# Variants of a minibinder against a bacterial N-acetyltransferase domain-containing protein

Target sequence: MRGLVIRAAGPDDVAALVALDSFAAPDNDRAASIARWVRGGQCICADFGGNPAGYAVMHSHFFGQPMLELVMVARAHRSIGVGTALIRHVQTLAGPVLWTSTNQSNHAMQSLLQKLGFRRSGIVEGLDEGDPELIYRLSR

Starting binder: RALTPDDFESIVFEKDPDTGDIYLFLRDRRGSLTSFYFSARDGAGRSREELAREAVKNLRAAR

In silico complex, binder last:
């Protein structure tokens, strides 16, 4: 396997991104959301020589500022730095300020965000039962 | 036509001091960003120039 390539996702990537997404199911709207994010230029994918390993979604709608909305890494690739590579790419695109969030239960992502220079900025209750969303901010 | 590292506006290298993993950020002259990740094993003993050439080669293969 060559290195991992991080790039903008295109229409031809949608089916593979849906397939790798462990949250995607027939009874939710994740597949349609992925298609929409790709069409809107909001989706960045990680690719091992044509084999998708994960994706990230970013937008500029967090009070007009850049937000990393989602990082999804295929189960088979979670130990090889795919998530870090996606976040680093998004940091570089976003410029001086980047927001993101993760659940209180997701200690691995919390540790990674702190390592990458993100700092806690807030907490949102009520989105996930018993598992608040922690808001993080990176400023350069 | 074949791309070389010199065709890019910038190539920035970052190495994770904890894991040894290597991240390259290639910005073309139009401002578009592509990134590459090499695990510590895949990057071991390779120069920045070698990794840049490998990354650019993978860009062509992906297109």
């Amino acid at each position: 396997m060559r290195g991992l390539v991080i790039r903008a996702a295109g229409p031809d990537d949608v089916a593979a991104l849906v397939a790798l997404d462990s949250f995607a199911a027939p009874d939710n709207d994740r597949a349609a959301s992925i298609a929409r994010w790709v069409r809107g230029g909001q989706c960045i994918c990680a690719d091992f020589g044509g084999n998708p390993a994960g994706y990230a979604v970013m937008h500029s709608h967090f009070f007009g500022q850049p937000m990393l909305e989602l990082v999804m890494v295929a189960r088979a690739h979670r130990s090889i730095g795919v998530g870090t590579a996606l976040i680093r790419h998004v940091q570089t695109l976003a410029g001086p300020v980047l927001w993101t969030s993760t659940n209180q239960s997701n200690h691995a992502m919390q540790s990674l965000l702190q390592k990458l220079g993100f700092r806690r900025s807030g907490i949102v209750e009520g989105l996930d039962e018993g598992d608040p969303e922690l808001i993080y901010r990176l400023s350069r | 036509r074949a791309l070389t590292p010199d065709d890019f506006e910038s190539i920035v290298f970052e190495k994770d001091p904890d894991t040894g993993d290597i991240y390259l950020f290639l910005r073309d002259r139009r401002g578009s960003l592509t990134s590459f990740y090499f695990s510590a094993r895949d990057g071991a003993g390779r120069s920045r120039e070698e990794l840049a050439r490998e990354a650019v080669k993978n860009l062509r293969a992906a297109r």

Every structure here is predicted, and every statement about binding is inferred from those structures rather than measured.

## Serine 35 to threonine

For serine 35 to threonine, the predicted change in binding is negligible, so the starting design remains the reference, the best design so far. In the binder's third strand, either residue pairs its backbone with target Ile6, hydrogen-bonds to target His89 and rests against both. Threonine keeps the hydroxyl, and its extra methyl appears to fit.

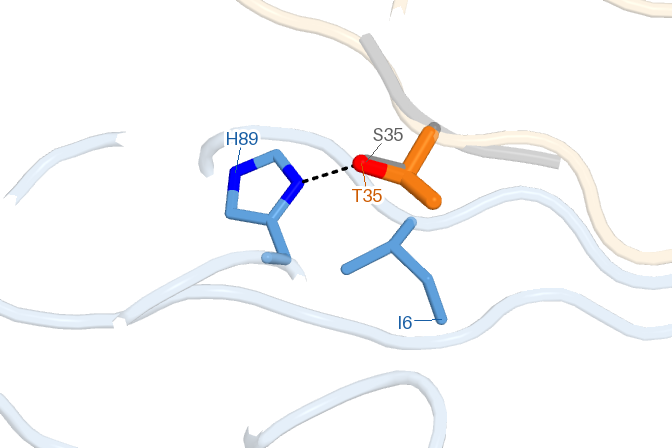
Serine 35 to threonine, with the old side chain gray, the new one orange and target Ile6 and His89 blue. These views use one predicted model apiece and draw its polar contacts as dashes; only those that persist from model to model count as bonds in the text.

## Tyrosine 23 to serine and serine 35 to tryptophan

As long as both edits are included, the binder is expected to fall far short of the reference. Binder Tyr23 originally lies against the target helix at Thr84 and Ala85. The variant cannot be placed reliably, and either losing that ring or crowding position 35 could be responsible.

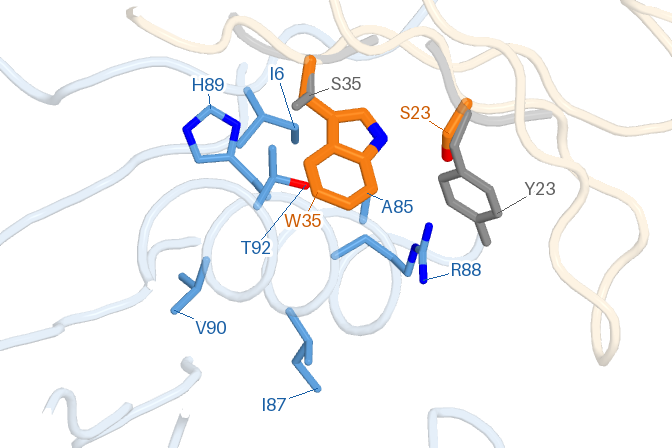
Tyrosine 23 to serine and serine 35 to tryptophan, overlaid on the reference pose near target Ile6, Ala85 and His89.

## Serine 35 to tyrosine

Relative to the reference, predicted binding deteriorates sharply with tyrosine at 35. No dependable complex emerges, suggesting that the space beside target Ile6 and His89 admits serine or threonine but not an aromatic ring.

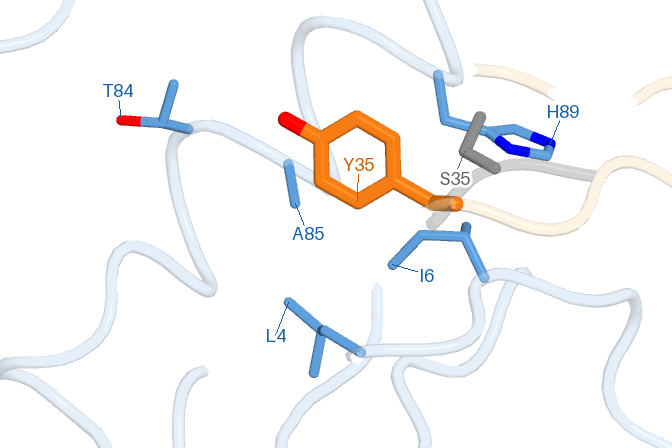
Serine 35 to tyrosine, near target Ile6, Ala85 and His89.

## Threonine 19 to glutamine

Grafting glutamine 19 onto the reference leaves its modelled grip about the same. Both polar side chains only graze target Lys115 from a binder loop, so little seems to depend on them.

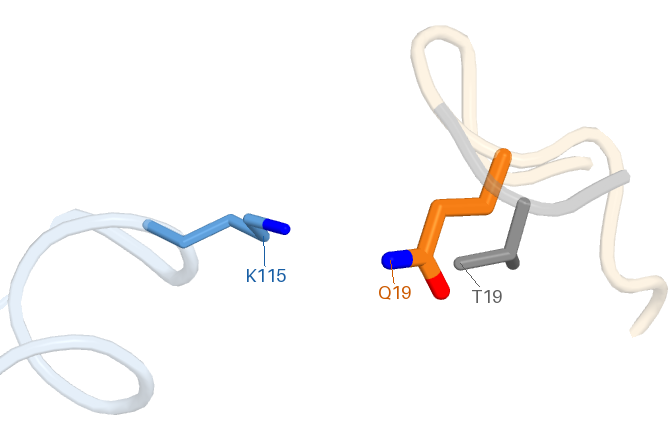
Threonine 19 to glutamine, beside target Lys115.

## Glutamate 14 to valine and leucine 33 to histidine

The predicted change for this pair is a decrease in binding. In the reference, binder Glu14 forms a salt bridge with target Arg88, and binder Leu33 sits against target His89, Thr92 and Leu93. The variant's placement is uncertain, but valine lacks the charge and histidine is more polar than leucine, so either could contribute.

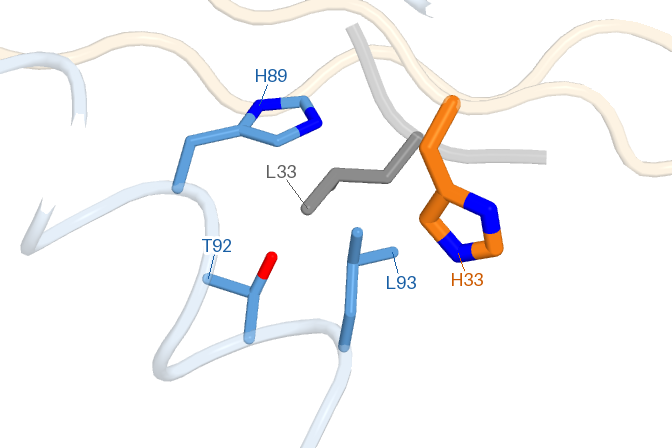
Leucine 33 to histidine, near target His89, Thr92 and Leu93.

## Threonine 34 to leucine and serine 35 to glutamine

With these edits, the binder is predicted to underperform the reference badly. Binder Thr34 only brushes target Val5, Ile6 and His89, whereas Ser35 is closely engaged. Glutamine may be too long for the serine's niche, although the edits are not separated and no trustworthy pose results.

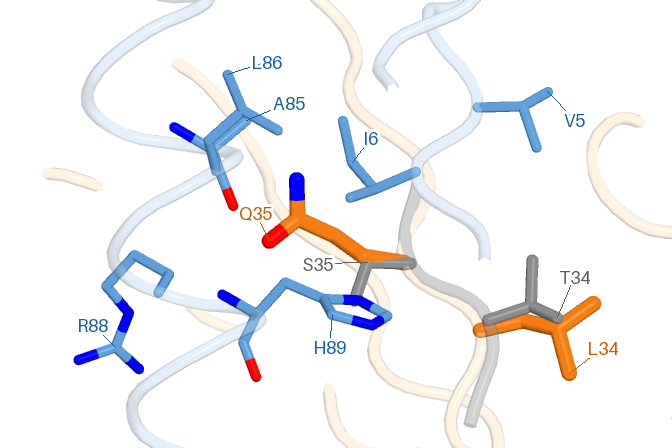
Threonine 34 to leucine and serine 35 to glutamine, overlaid on the reference pose near target Val5, Ile6 and His89.

## Tyrosine 37 to phenylalanine

Compared with the reference, computed binding persists essentially unchanged with phenylalanine at 37. This third-strand residue keeps its backbone pairing and packing with target Leu4, but no longer leans on target Ile80 or hydrogen-bonds to its backbone. The tyrosine hydroxyl therefore seems dispensable.

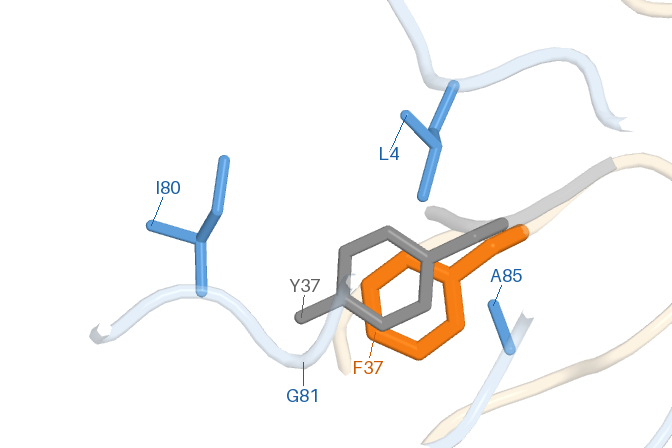
Tyrosine 37 to phenylalanine, near target Leu4 and Ile80.

## Arginine 27 to methionine and phenylalanine 36 to aspartate

Adding these edits to the reference greatly loosens its predicted grip. Binder Arg27 originally skims target Thr92, while binder Phe36 covers target Val5. A carboxylate beside that hydrophobic residue is plausibly costly, but with both changes present and no reliable pose, the cause remains open.

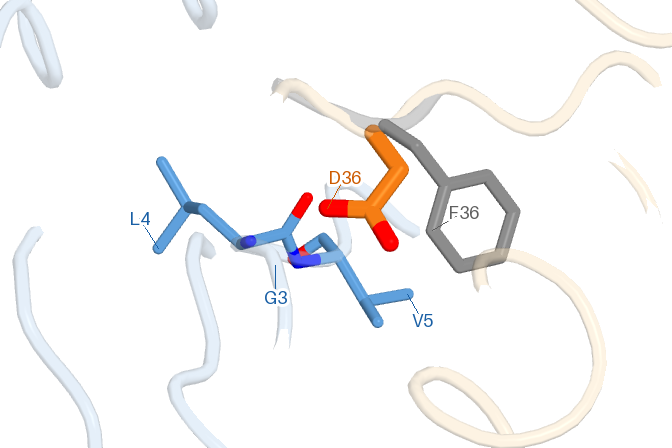
Phenylalanine 36 to aspartate, overlaid on the reference pose near target Gly3, Leu4 and Val5.

## Leucine 33 to serine

For leucine 33 to serine, the computed effect is a decrease in binding. The model finds no convincing arrangement, probably because a small polar residue cannot replace leucine's hydrophobic cover of target His89, Thr92 and Leu93.

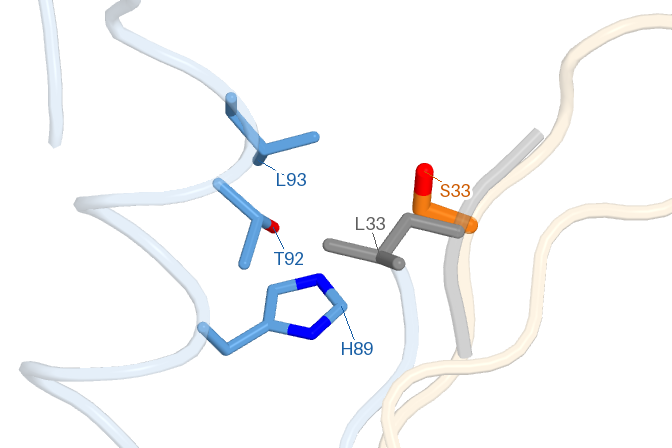
Leucine 33 to serine, near target His89, Thr92 and Leu93.

## Tyrosine 37 to methionine

With methionine at 37, the binder is predicted to outbind the reference by a wide margin, and this variant becomes the reference. Met37 keeps the backbone pairing and packing with target Leu4 while giving up target Ile80. Elsewhere, binder Asp16 gains a salt bridge to target Arg88, and binder Asp42 meets target Met1. Phenylalanine also gives up Ile80, without benefit, so methionine's slimmer, flexible chain may be what lets the interface settle.

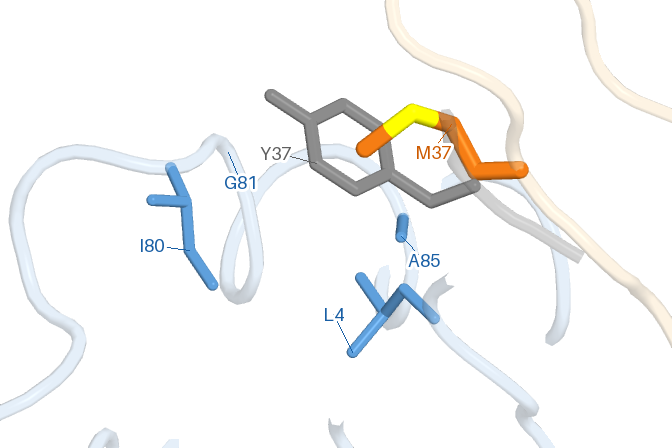
Tyrosine 37 to methionine, near target Leu4 and Ile80.

## Serine 35 to tyrosine and phenylalanine 38 to tyrosine

Relative to the new reference, predicted binding deteriorates severely with this pair. Beforehand, binder Ser35 hydrogen-bonds to target Ile6 and His89, and binder Phe38 rests on target Met1; afterwards, the pose is unresolved. Tyrosine 35 is damaging alone in the starting design, making it the likelier cause.

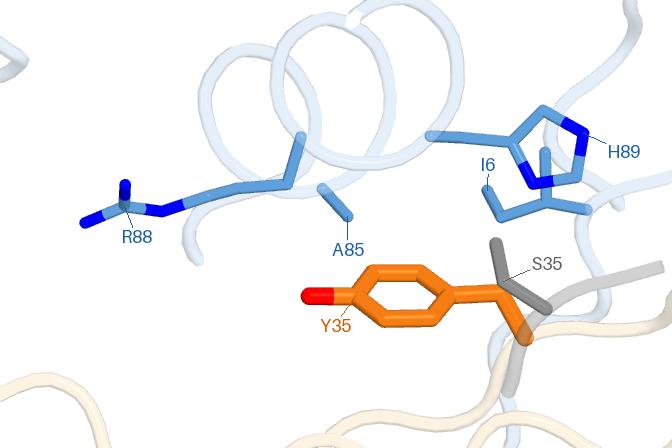
Serine 35 to tyrosine, near target Ile6, Arg88 and His89.

## Phenylalanine 25 to asparagine, leucine 33 to valine and aspartate 42 to asparagine

Grafting these edits onto the reference markedly loosens its modelled grip. Binder Phe25 lies across target Arg88 and Thr92, whereas asparagine scarcely reaches Thr92. Binder Val33 keeps target His89 and Leu93 but loses Thr92, and binder Asn42 only grazes target Met1 and Arg2. Binder Asp16 and Glu54 also part from target Lys115 and Met1, respectively. Thinner coverage of the helix may explain some of the decline.

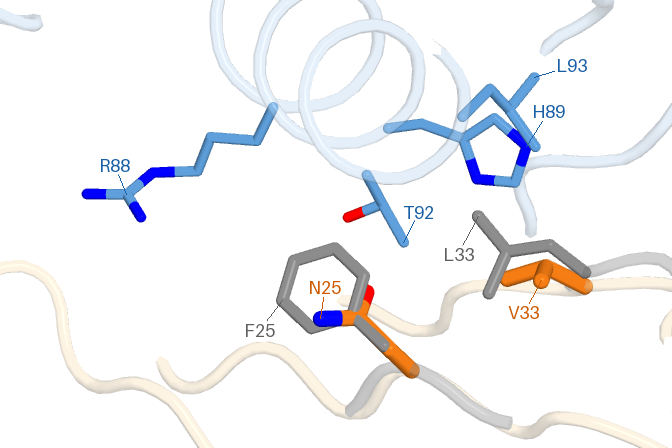
Phenylalanine 25 to asparagine and leucine 33 to valine, near target Arg88, His89, Thr92 and Leu93.

## Aspartate 16 to asparagine, threonine 34 to serine and methionine 37 to tyrosine

The predicted change for this set is a large decrease in binding. Neutralizing binder Asp16 removes its salt bridges to target Arg88 and Lys115, and binder Tyr23 loses Arg88 too. Position 34 stays peripheral. Binder Tyr37 retains target Leu4 but reverses a favorable edit, so the lost charge cannot be assigned the whole effect.

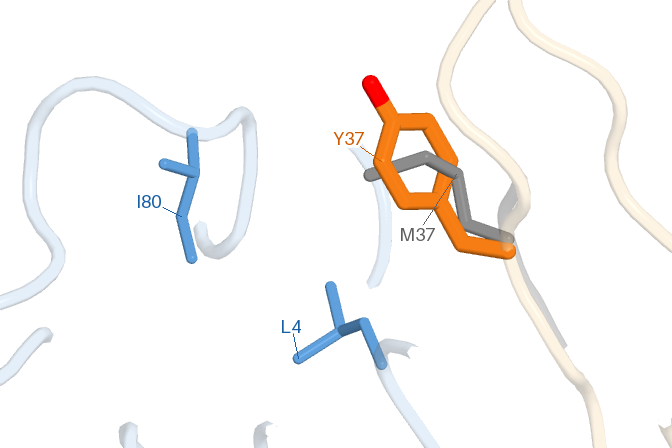
Methionine 37 to tyrosine, near target Leu4 and Ile80.

## Aspartate 42 to threonine, arginine 46 to lysine and leucine 59 to aspartate

Carrying these edits, the binder is expected to trail the reference by far. The pose shifts: binder residues 42 and 46 leave target Met1, with Lys46 hydrogen-bonding to the backbone of target Ser79, and residue 59 in the binder's helix abandons target Val5. New contacts with target Gly81 and Met72 apparently do not compensate. Replacing a hydrophobic contact with a charge at 59 could drive the shift, though this is not isolated.

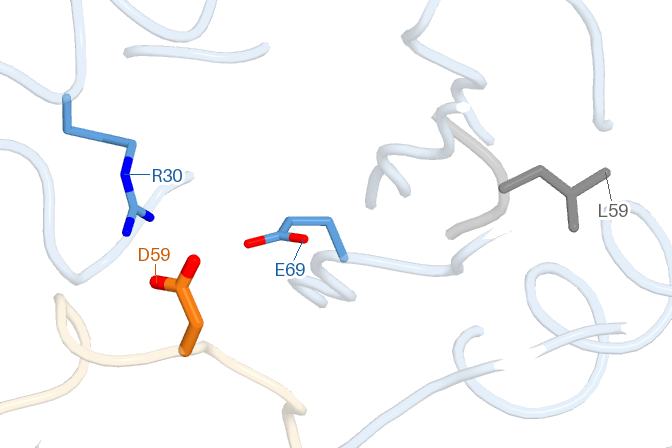
Leucine 59 to aspartate, with the earlier binder overlaid on the new pose near target Arg30 and Glu69.

## Phenylalanine 36 to methionine

Against the reference, predicted binding holds roughly steady with methionine at 36, and the edit is not retained. Either hydrophobic residue covers target Gly3 and Val5. Binder Phe38 and Asn58 gain contacts at the target's N-terminus, perhaps offset as binder Asp16 and Asp18 lose contacts with target Lys115 and binder Leu59 leaves Val5.

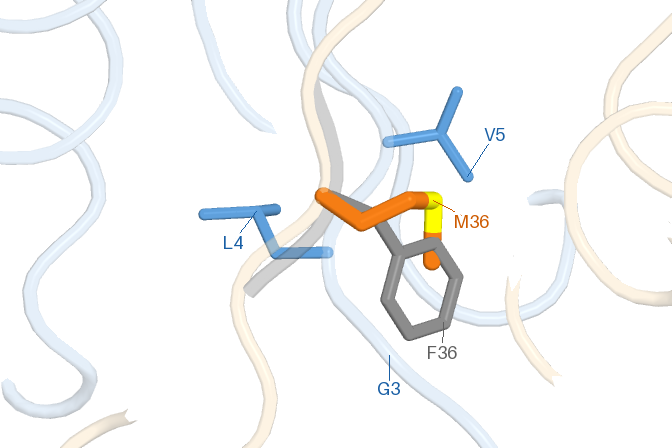
Phenylalanine 36 to methionine, near target Gly3, Leu4 and Val5.

## Serine 35 to threonine and phenylalanine 36 to valine

Grafting this pair onto the reference greatly improves its predicted grip, and both edits are carried forward. Binder Thr35 keeps the hydrogen bonds to target Ile6 and His89 and adds packing against both. Binder Val36 touches target Gly3 and Val5 more lightly than phenylalanine, while binder Phe38 gains target Arg2 and Gly3, and binder Asn58 hydrogen-bonds to the backbone of target Met1. Both new residues are β-branched and may stabilize the paired strand. Threonine alone is neutral in the starting design, and neither edit is isolated here.

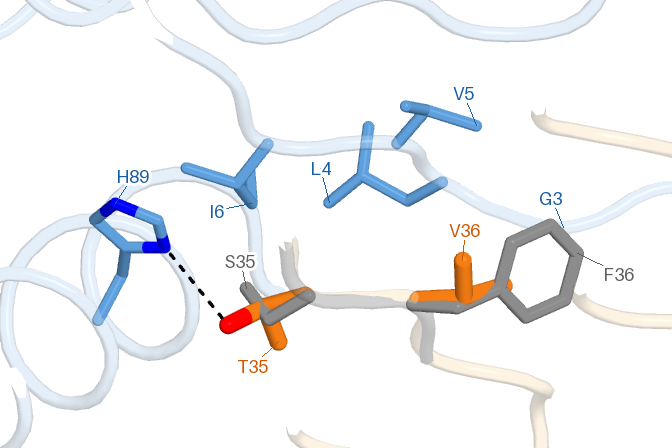
Serine 35 to threonine and phenylalanine 36 to valine, near target Val5, Ile6 and His89.

## Arginine 46 to leucine, leucine 59 to isoleucine and arginine 60 to asparagine

The computed change for these edits is an increase in binding, and all are kept. In a binder loop, Leu46 rests on target Met1 as the arginine does. Binder Ile59 eases away from target Val5, and position 60 makes no lasting contact either way. Leucine may suit the nonpolar methionine better, but the contacts do not clearly explain the gain.

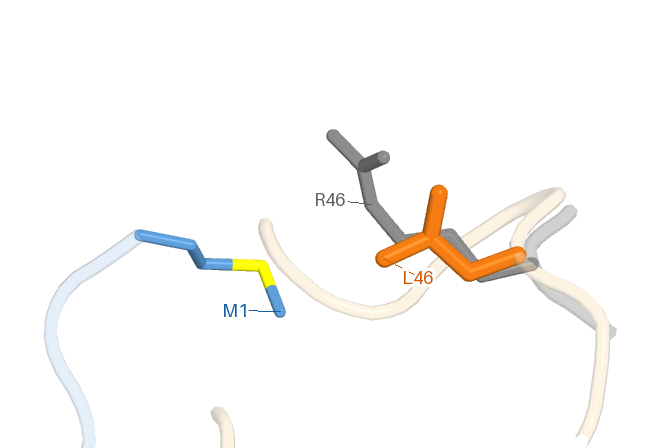
Arginine 46 to leucine, beside target Met1.

## The resulting design and the target's preferences

The best design overall carries Thr35, Val36, Met37, Leu46, Ile59 and Asn60. Its interface is confidently modelled, and it is predicted to bind far better than the start.

Final sequence: RALTPDDFESIVFEKDPDTGDIYLFLRDRRGSLTTVMFSARDGAGLSREELAREAVKNINAAR

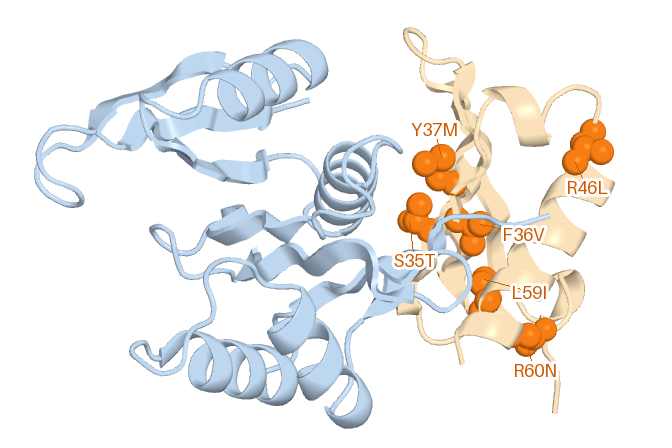
The final complex, with the target pale blue, the binder pale orange and side chains differing from the start as orange spheres.

The predictions favor a binder strand that pairs with target Leu4 and Ile6, with a small hydroxyl-bearing residue at 35, a hydrophobic one at 36 and methionine at 37; threonine and valine together fare best at 35 and 36. On the target helix from Ala85 to Leu93, they favor keeping binder aromatics at 23 and 25 and leucine at 33. Acidic binder residues at 14, 16 and 18 complement target Arg88 and Lys115, while binder Phe38, Asp42, Leu46, Glu54 and Asn58 surround target Met1.

The predictions most directly disfavor a bulky residue at 35 and a small polar one at 33. Combined edits also caution against aspartate at 36 or 59, removing the rings at 23 or 25, and neutralizing 14 or 16.